Student: What stands out to me on this target is a methionine exposed in a loop, right after a run of three aspartates and a serine. It is a greasy spot beside a strongly acidic patch. The target is an FHA domain-containing protein from Porphyromonas, and FHA domains are best known for recognising phosphothreonine. These are the sequences, starting with the target.
Target: MAKYIVCPYCKKRVELGLIRAAMDKKGHVEMPCPGCKRRLAFSLPSAQGKALEKTKTEKGAELSSQEVLAELRVVENIFGYAAVYPLFEGLNRVGRYNDKHTDLEVAIRSSDPSMDRNHTLITVTLTPEGTEAIIMDDDSMTGTFVNTRELDPGERYTLVSGDVITLGATSIIYYQK
Starting antibody, VH then VL: VH: EVQLVESGGGLVKPGGSLKLSCTASGFTDKPFPMSWVRQTPEKRLEWVAFISRFGRRTYYPDTVKGRFTISRDNAENTLYLQMSSLKSEDTAIYYCARFKRGTLVYWGLGTTLTVSS VL: DIQMTQSPSSLSASLGGRVTITCKASQDFTRYFAWYQHKPGKGPRLLIHYGKKVHPGIPSRFSGSGSGRDYSFSISNLEPEDVATYYCLQVFGQLSFGAGTKLELK

Predicted structure:
Amino acid sequence: MAKYIVCPYCKKRVELGLIRAAMDKKGHVEMPCPGCKRRLAFSLPSAQGKALEKTKTEKGAELSSQEVLAELRVVENIFGYAAVYPLFEGLNRVGRYNDKHTDLEVAIRSSDPSMDRNHTLITVTLTPEGTEAIIMDDDSMTGTFVNTRELDPGERYTLVSGDVITLGATSIIYYQK
Amino acid sequence: EVQLVESGGGLVKPGGSLKLSCTASGFTDKPFPMSWVRQTPEKRLEWVAFISRFGRRTYYPDTVKGRFTISRDNAENTLYLQMSSLKSEDTAIYYCARFKRGTLVYWGLGTTLTVSS
Amino acid sequence: DIQMTQSPSSLSASLGGRVTITCKASQDFTRYFAWYQHKPGKGPRLLIHYGKKVHPGIPSRFSGSGSGRDYSFSISNLEPEDVATYYCLQVFGQLSFGAGTKLELK
Repeated sequence: MAKYIVCPYCKKRVELGLIRAAMDKKGHVEMPCPGCKRRLAFSLPSAQGKALEKTKTEKGAELSSQEVLAELRVVENIFGYAAVYPLFEGLNRVGRYNDKHTDLEVAIRSSDPSMDRNHTLITVTLTPEGTEAIIMDDDSMTGTFVNTRELDPGERYTLVSGDVITLGATSIIYYQK
Repeated sequence: EVQLVESGGGLVKPGGSLKLSCTASGFTDKPFPMSWVRQTPEKRLEWVAFISRFGRRTYYPDTVKGRFTISRDNAENTLYLQMSSLKSEDTAIYYCARFKRGTLVYWGLGTTLTVSS
Repeated sequence: DIQMTQSPSSLSASLGGRVTITCKASQDFTRYFAWYQHKPGKGPRLLIHYGKKVHPGIPSRFSGSGSGRDYSFSISNLEPEDVATYYCLQVFGQLSFGAGTKLELK
């Protein structure tokens, strides 16, 4: 399913990249709609693991968002605060946030110099058996690790809830609802 | 087991060019990130170049940026370092080294470059 | 660039003794910190990685520790084969080596 929200006023799809750029450490988002400029306010899961909440606007409109099927829970370290990043169906490009334009679905706010700007790829697919998340290294300098094991070049690894992903010096817990 | 063998070192005049090679042998079935590291006459180790496992990313320190180019041929298990505009400060033993788990684990025996008039 | 300040530059110790070498980083540590042994005519040999993990095949008399910007490397029960130069390395966006420590036996 697409990684957008739909503005209740103008029906424009708001890209997840814009939402992630406006999201604070607690998963709260307040931003103007890029189409109609009306204020949108909603919450995504935070480091405390709170579920996605629907937020009513001033006009009683209801925002629709894709159900959060999985998330990345970044562990606090000296390079960055704890944070929660939702994963949506399809490709999620994961790496270190950079303000010079990135197409990352998961742009981790961290100063970790050993995490690449394009570090790893997580593809989420809905199957009859449930959510499947497959991780693969994106030709990173330091590699992608799952539970302390470095993924081989080209390896596609199926994530299990509770798996610990390491990118650079930053630990990230994969959680699946 | 992995063995790394450098070749192509020699004597070059300042301003000259030289290409080093590093061939992996043994049971090497998958590419990993690699670097060139040199040991100066003062016995200091200096990083020279880095290349990612599929060659999509390369990095260099400012001392060699623009003069040195790292490349790889994964089908031949070979790493290269093309050096140009050589200076006397480039005189060193050049090692190729392969990453594992984010650190340099496998090293060659080195090949010597001397830049002298 | 990140500087690794390694001390001492040289040292001399007796067989069976213990030595400690330190490295200080100019920036906060990433987990990609390692110690190497280097002998003439050979390539560097990895001893310790991730600051404190002894590499497989390396004798347990080699050890490493550290936190923040300060890292230590020790050899106990010194043997003649330990005569070498030792280097620290930190890996992130770039690779930064310490200046080296030459170990001699009395």

Tutor: That methionine is target M141, and the aspartates are D137, D138 and D139. Numbering runs straight along each chain, so it isn't an antibody scheme. In the starting model, VH F50 and Y59 rest against M141, while VH R53, R56 and R57 face the acidic residues. VL sits over target P113 and S114. Keep in mind that all of this, structures and rankings alike, is computed by a structure prediction model and untested by experiment.

Student: The first step makes three replacements: VH F50->Y, in CDR-H2, with VL F29->R in CDR-L1 and VL G93->S in CDR-L3. What do the old residues do?

Tutor: F50 lies against M141, F29 just reaches I78 and F79, and G93 pairs backbone to backbone with P113. The triple variant ranks far worse, so the starting design remains the incumbent. The model settles on no reliable pose, so there are no new contacts to read. Nor can the blame be divided among the three.

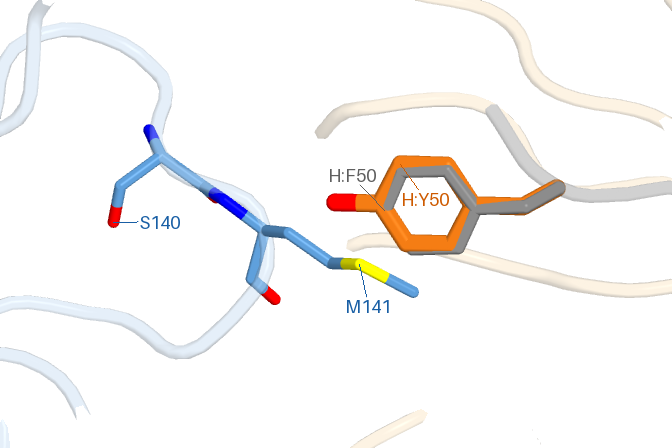
VH F50->Y laid onto the earlier design's pose, with the old side chain in gray, the new one in orange and target S140 and M141 in blue. Only one of the repeated predictions is pictured each time, with dashes for its possible hydrogen bonds; the discussion ignores those that don't recur across predictions.

Student: Next is a single replacement in CDR-H1, VH P31->K. Is P31 in contact?

Tutor: Yes, it rests against target P153, proline on proline. With lysine there, the design is much less likely to bind, by the model, and the incumbent stays. Again no trustworthy pose emerges. A plausible reason is that a long, charged chain is a poor substitute for a compact, apolar one beside P153.

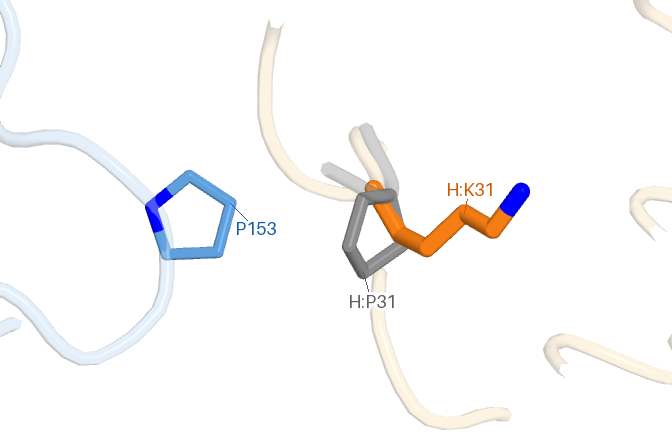
VH P31->K laid onto the earlier design's pose, near target P153.

Student: Now three VH replacements on the same incumbent: P33->R in CDR-H1, with R53->P and R56->K in CDR-H2. That moves one arginine's charge and trims another.

Tutor: P33 only grazes S140 and M141. R53 does more, with salt bridges to D137 and E150, a backbone H-bond to D139 and contact with P153. R56 bridges D138 and D139, and H-bonds to D138's backbone through its side chain and to D139 through its own backbone. The trio comes out far ahead in the prediction and becomes the incumbent.

R33 now bridges E150, H-bonds to M141's backbone and touches T142. P53 keeps the P153 contact, and K56 keeps the backbone H-bond to D139. VL F29 also settles on I78 and F79. My inference is that R33 takes over the charge pairing with E150, leaving P53 to make an apolar contact. The three came together, though, so no single one earns the credit.

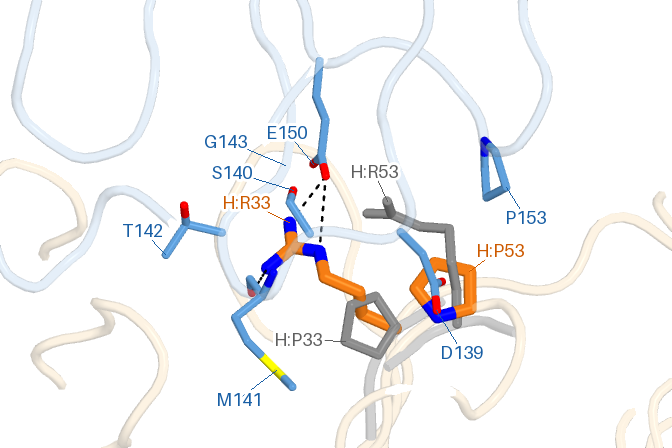
VH P33->R and R53->P among target D139, S140, M141, T142, G143, E150 and P153.

Student: On that new incumbent, VL F92->L in CDR-L3 swaps an aromatic ring for a smaller greasy chain. What does F92 touch?

Tutor: It rests on S114. The replacement leaves predicted binding about level, so it is not carried forward. L92 touches both P113 and S114, while contacts from VH K30 to D152 and VL F29 to I78 drop out. Presumably either apolar side chain can cover this small surface.

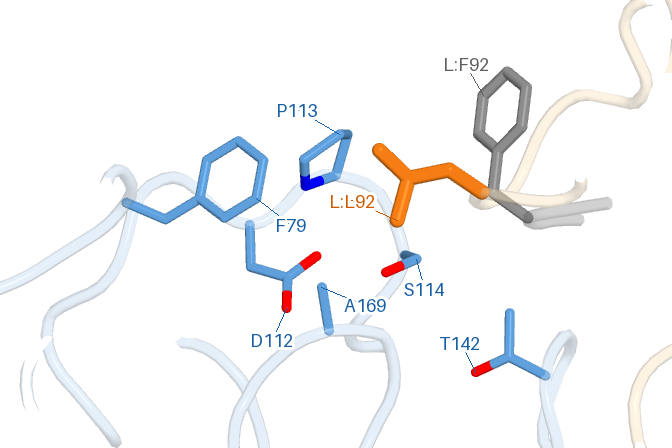
VL F92->L near target F79, D112, P113, S114, T142 and A169.

Student: The following step combines VH F54->Y in CDR-H2, VH R101->P in CDR-H3 and VL R31->K in CDR-L1.

Tutor: F54 lies on D139 and P153 and makes a backbone H-bond to D139. R101 makes a backbone H-bond to E150, and R31 rests on A169. Together the replacements are predicted to diminish binding, and the incumbent holds.

Y54 keeps D139 but loses P153, P101 hardly meets E150, and K31 shifts to T166. VH K30 also loses its salt bridge to D152. The contacts thin out in several places, and this step alone can't say which replacement matters.

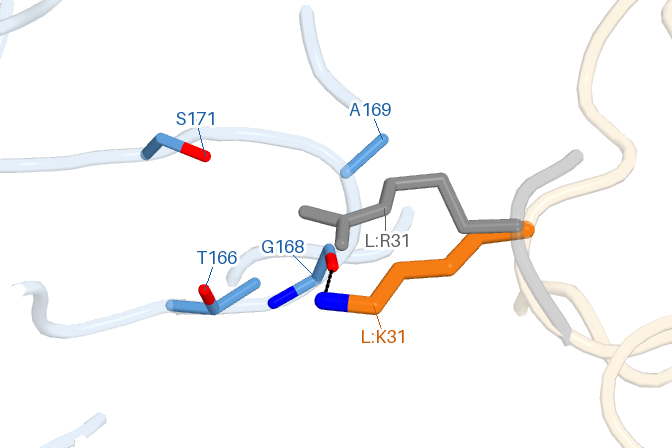
VL R31->K near target T166, G168, A169 and S171.

Student: Back to VH P31, this time P31->I. Isoleucine is apolar too, so does it hold the place beside P153?

Tutor: P31 rests on P153 in the incumbent, and the isoleucine version ranks worse, so it is dropped. I31 only brushes P153, and VL R31 loses A169. Being apolar is apparently not enough here. Proline's compact shape may be part of what suits the spot.

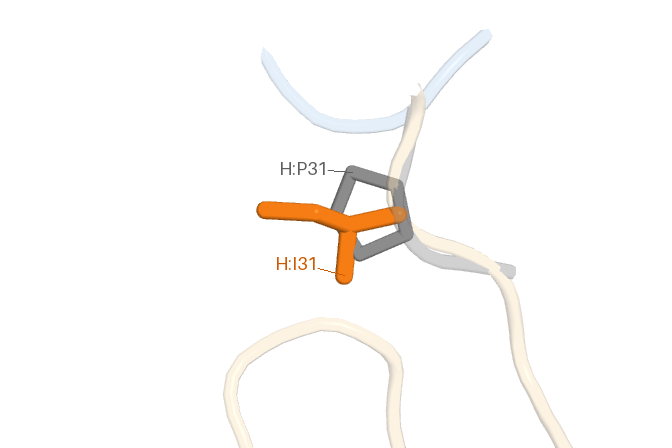
VH P31->I, with the old binder laid onto the new pose and no target residue close enough to be drawn.

Student: Then VL G93->Y in CDR-L3, which puts a large aromatic side chain where there was none.

Tutor: G93 has only slight contact with M141 and T142. With tyrosine the design comes out ahead in the prediction, and it is the new incumbent. Y93 lies against P113 and S114, though VL R31 gives up A169. The likely gain is the broad ring itself, which covers a surface that glycine leaves bare.

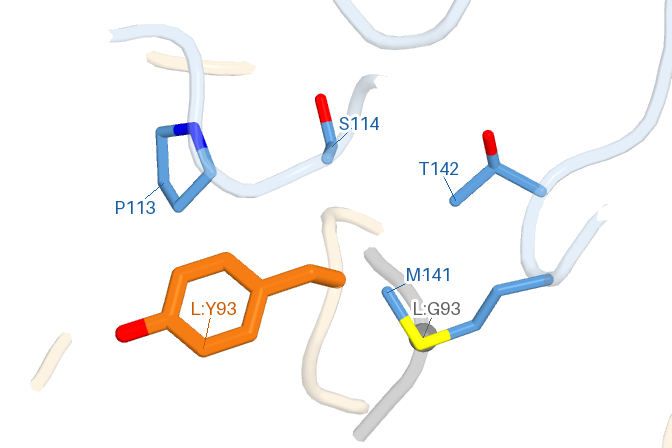
VL G93->Y near target P113, S114, M141 and T142.

Student: With Y93 in place, VH R101->P is now tried by itself. What does R101 do in this incumbent?

Tutor: Little directly: it skims F145 and E150. Even so, the proline variant is less likely to bind, by the model, and is set aside. P101 actually sits closer on E150, so local contact doesn't explain the loss. Elsewhere, R33 loses its H-bond to M141's backbone and VH K100 its salt bridge to D152. Removing a positive charge near E150 may also count against it.

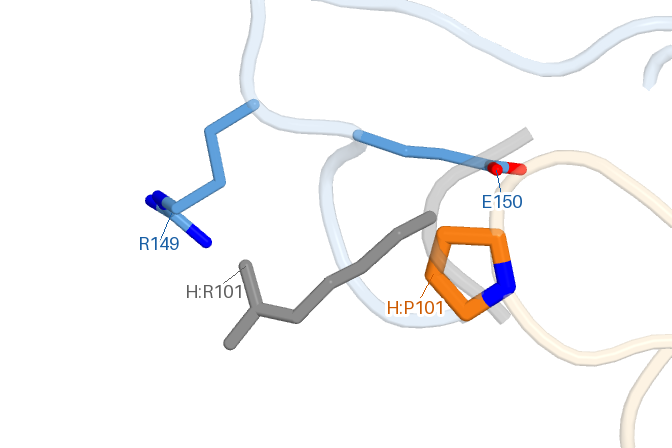
VH R101->P near target R149 and E150.

Student: VH P31->K returns, now on the improved incumbent. Could the better surroundings rescue the lysine?

Tutor: P31 only lightly meets P153 here, yet the replacement ranks far worse and the incumbent is unchanged. K31 meets P153 just as lightly. What disappears is next door: K30 loses D152 altogether, and so does F32. A second positive charge beside K30 may disturb that arrangement.

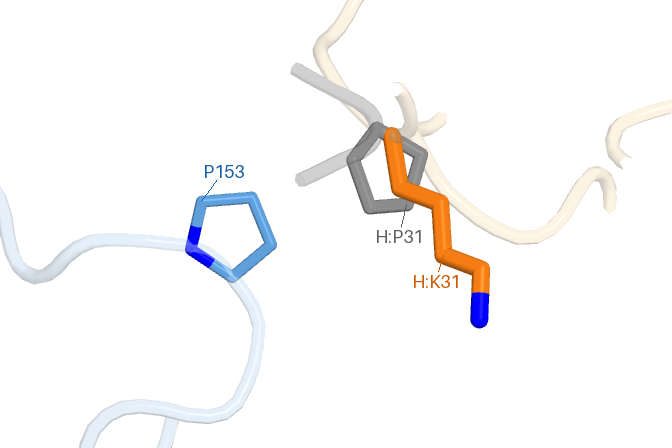
VH P31->K near target P153.

Student: And VH F54->Y by itself, which adds a hydroxyl to the ring?

Tutor: F54 touches D139 and P153, with a backbone H-bond to D139. The tyrosine variant is predicted to bind about as well as the incumbent, which stays. Y54 repeats all those contacts, although R33 loses its H-bond to M141's backbone. The aromatic ring seems to be what counts, with the hydroxyl adding nothing visible.

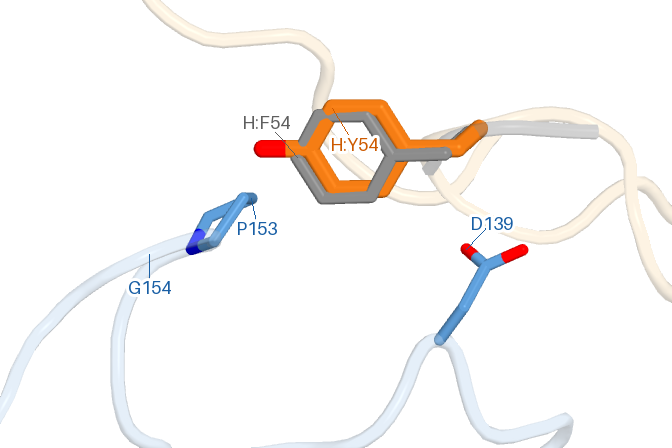
VH F54->Y near target D139, P153 and G154.

Student: Another combination: VH R101->P, VL F92->L and VL Y93->D.

Tutor: R101 skims F145 and E150, F92 covers F79, P113 and S114, and Y93 lies on P113 and S114. The combination comes out far behind in the prediction, so nothing is kept.

P101 sits on F145 and E150, L92 keeps only P113, and D93 scarcely meets P113 and M141. R57 exchanges its salt bridge to D116 for one to D138. R101->P alone already ranks worse. Y93->D may add to that, since a small acidic residue replaces a ring near an acidic target, but the step doesn't isolate it.

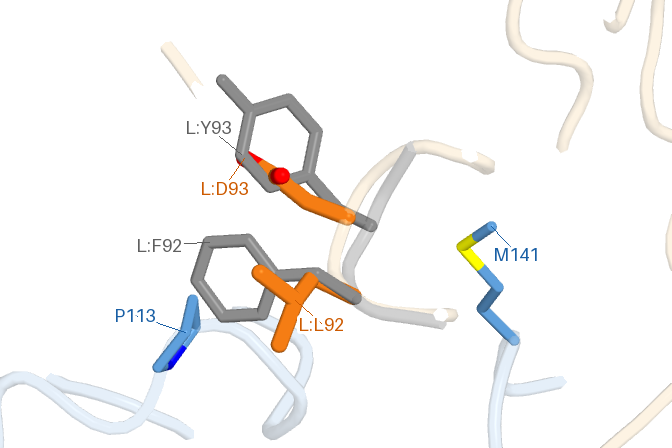
VL F92->L and Y93->D, with the old binder laid onto the new pose, near target P113 and M141.

Student: Now VH K30->S in CDR-H1, together with VL T30->V in CDR-L1 and VL F92->L once more.

Tutor: K30 holds D152 through contact and a salt bridge, T30 has no steady contact, and F92 spans F79, P113 and S114. This version ranks far worse, and the incumbent survives. S30 reaches nothing, V30 is as idle as T30, and L92 keeps only S114. K100 also loses its bridge to D152. The missing charge opposite D152 is a reasonable suspect, but not a proven one.

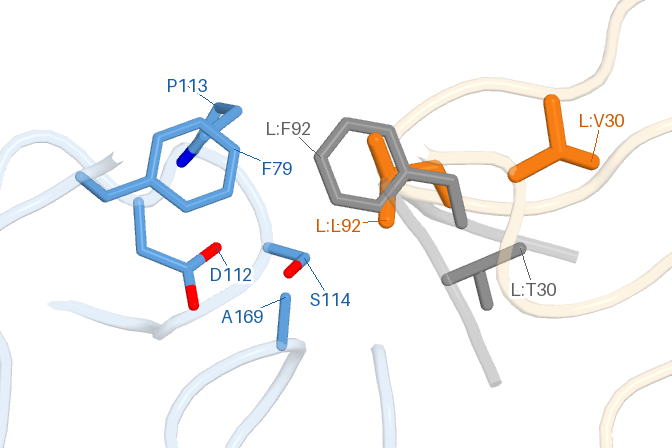
VL F92->L and T30->V near target F79, D112, P113, S114 and A169.

Student: VL Y93->F tests the tyrosine's hydroxyl. Does it matter?

Tutor: Y93 rests on P113 and S114, and phenylalanine makes no real difference to predicted binding, so tyrosine stays. F93 keeps both contacts and adds M141. The ring, rather than the hydroxyl, appears to do the work.

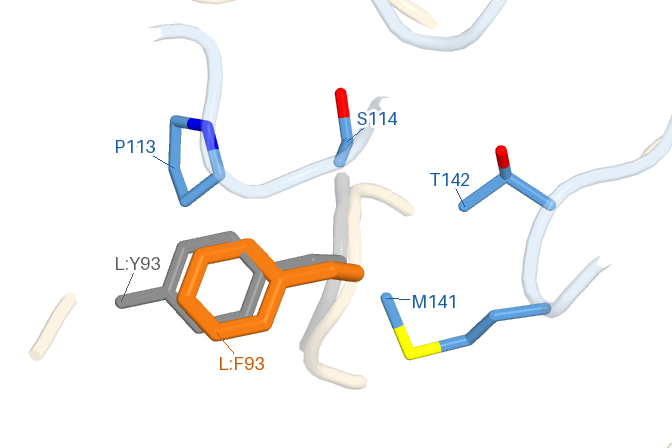
VL Y93->F near target P113, S114, M141 and T142.

Student: Next come three VH replacements: P31->K, F54->I and, in CDR-H3, G102->S.

Tutor: P31 lightly meets P153, F54 covers D139 and P153, and G102 makes a backbone H-bond to E150. The trio is predicted to diminish binding greatly and is rejected. I54 keeps D139 but loses P153, and S102 merely grazes F145 and E150. K30 loses D152 again. P31->K alone ranks just as badly in kind, so the other two can't be judged from this.

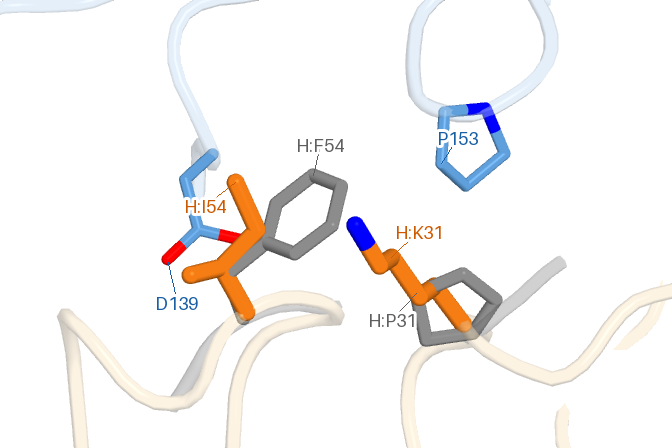
VH F54->I and P31->K near target D139 and P153.

Student: VH K30->N then removes the charge at that position without other replacements. What happens to D152?

Tutor: K30 touches and bridges D152, and the asparagine variant is less likely to bind, by the model. The incumbent remains. N30's side chain H-bonds to P153's backbone instead, but K100 also loses its salt bridge to D152. A neutral side chain can't replace lysine's charge pairing, which is the simplest reading.

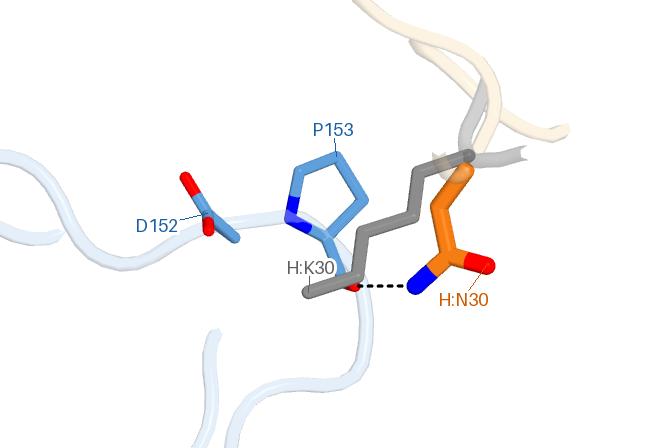
VH K30->N near target D152 and P153.

Student: And VH G102->Q, a long polar side chain in place of none?

Tutor: G102 gives E150 a backbone H-bond. With glutamine the design comes out behind in the prediction, and it goes no further. Q102 leans on F145 and that H-bond is gone, as is K100's bridge to D152. The added bulk may push the loop out of its favoured arrangement.

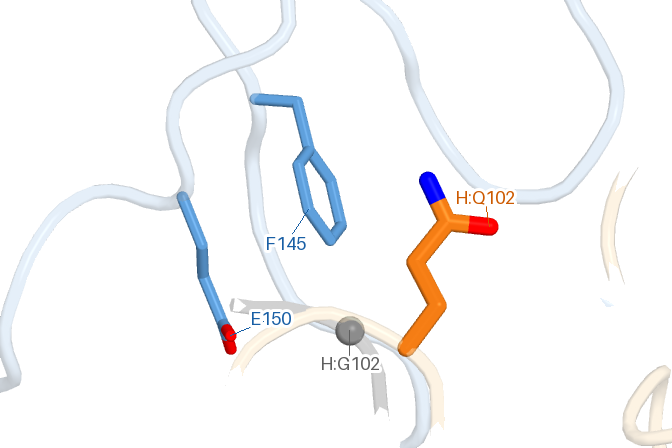
VH G102->Q near target F145 and E150.

Student: One more combination: VH F50->L, VH K100->D and VL Y93->N.

Tutor: F50 covers M141, K100 bridges D152, and Y93 lies on P113 and S114. The three together rank worse, leaving the incumbent in place. L50 still covers M141 and N93 still touches P113 and S114, but D100 has no steady contact. Reversing the charge opposite D152 is the likeliest fault, though the step can't separate it from the others.

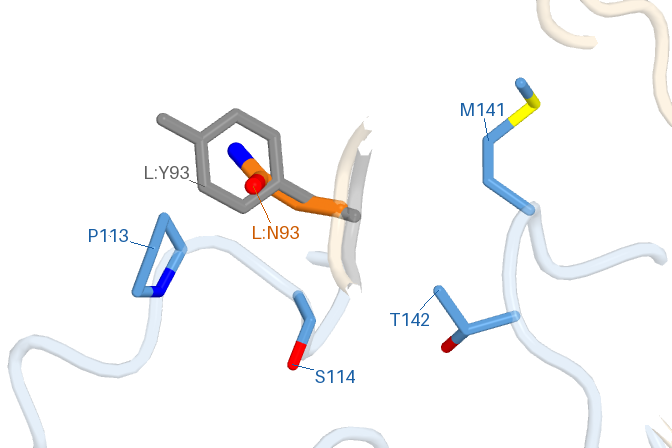
VL Y93->N near target P113, S114, M141 and T142.

Student: So which design stands at the end, and what does it carry?

Tutor: The incumbent with VH P33->R, R53->P and R56->K, plus VL G93->Y. It ranks far better than the start, and the model is moderately confident of its interface.
Final antibody, VH then VL: VH: EVQLVESGGGLVKPGGSLKLSCTASGFTDKPFRMSWVRQTPEKRLEWVAFISPFGKRTYYPDTVKGRFTISRDNAENTLYLQMSSLKSEDTAIYYCARFKRGTLVYWGLGTTLTVSS VL: DIQMTQSPSSLSASLGGRVTITCKASQDFTRYFAWYQHKPGKGPRLLIHYGKKVHPGIPSRFSGSGSGRDYSFSISNLEPEDVATYYCLQVFYQLSFGAGTKLELK

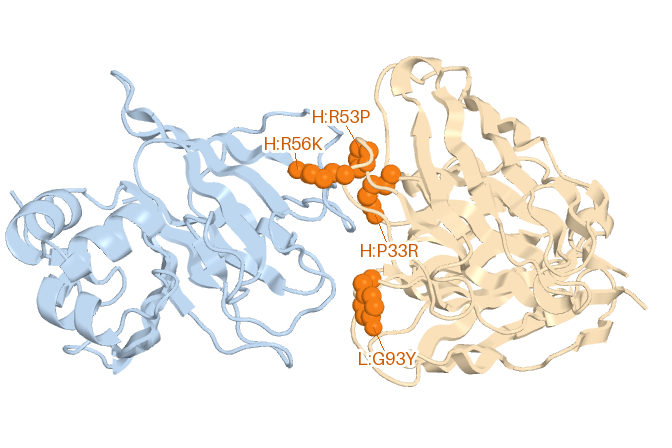
The whole final complex, with the target in pale blue, the binder in pale orange and the side chains that differ from the start as orange spheres.

Student: What, then, does this target want from a binder?

Tutor: The predictions favor positive charge placed against the acidic loops. VH K30 and K100 pair with D152, R33 with E150, K56 with D138, and R57 with D116. K30 has the clearest support, since asparagine alone ranks worse. The case against an acidic residue at K100 rests on a combination. R101 is also better kept than turned into proline, though its contacts don't fully say why.

Charge is not welcome everywhere. VH P31 favors proline: isoleucine ranks worse and lysine far worse. Beside it, P53 and F54 cover P153, and at F54 tyrosine serves about equally well. VH F50 and Y59 cover M141. Keeping F50 apolar looks sensible, but its replacements were never tried alone, and Y59 was never varied.

On VL, position 93 wants an aromatic ring over P113 and S114, with tyrosine and phenylalanine about level. Position 92 wants something apolar, and leucine roughly matches phenylalanine when tried alone. Small or acidic residues at 93 look risky, but were seen only in combinations. Finally, leave VH G102 as glycine, because its backbone H-bond to E150 is lost when glutamine goes in.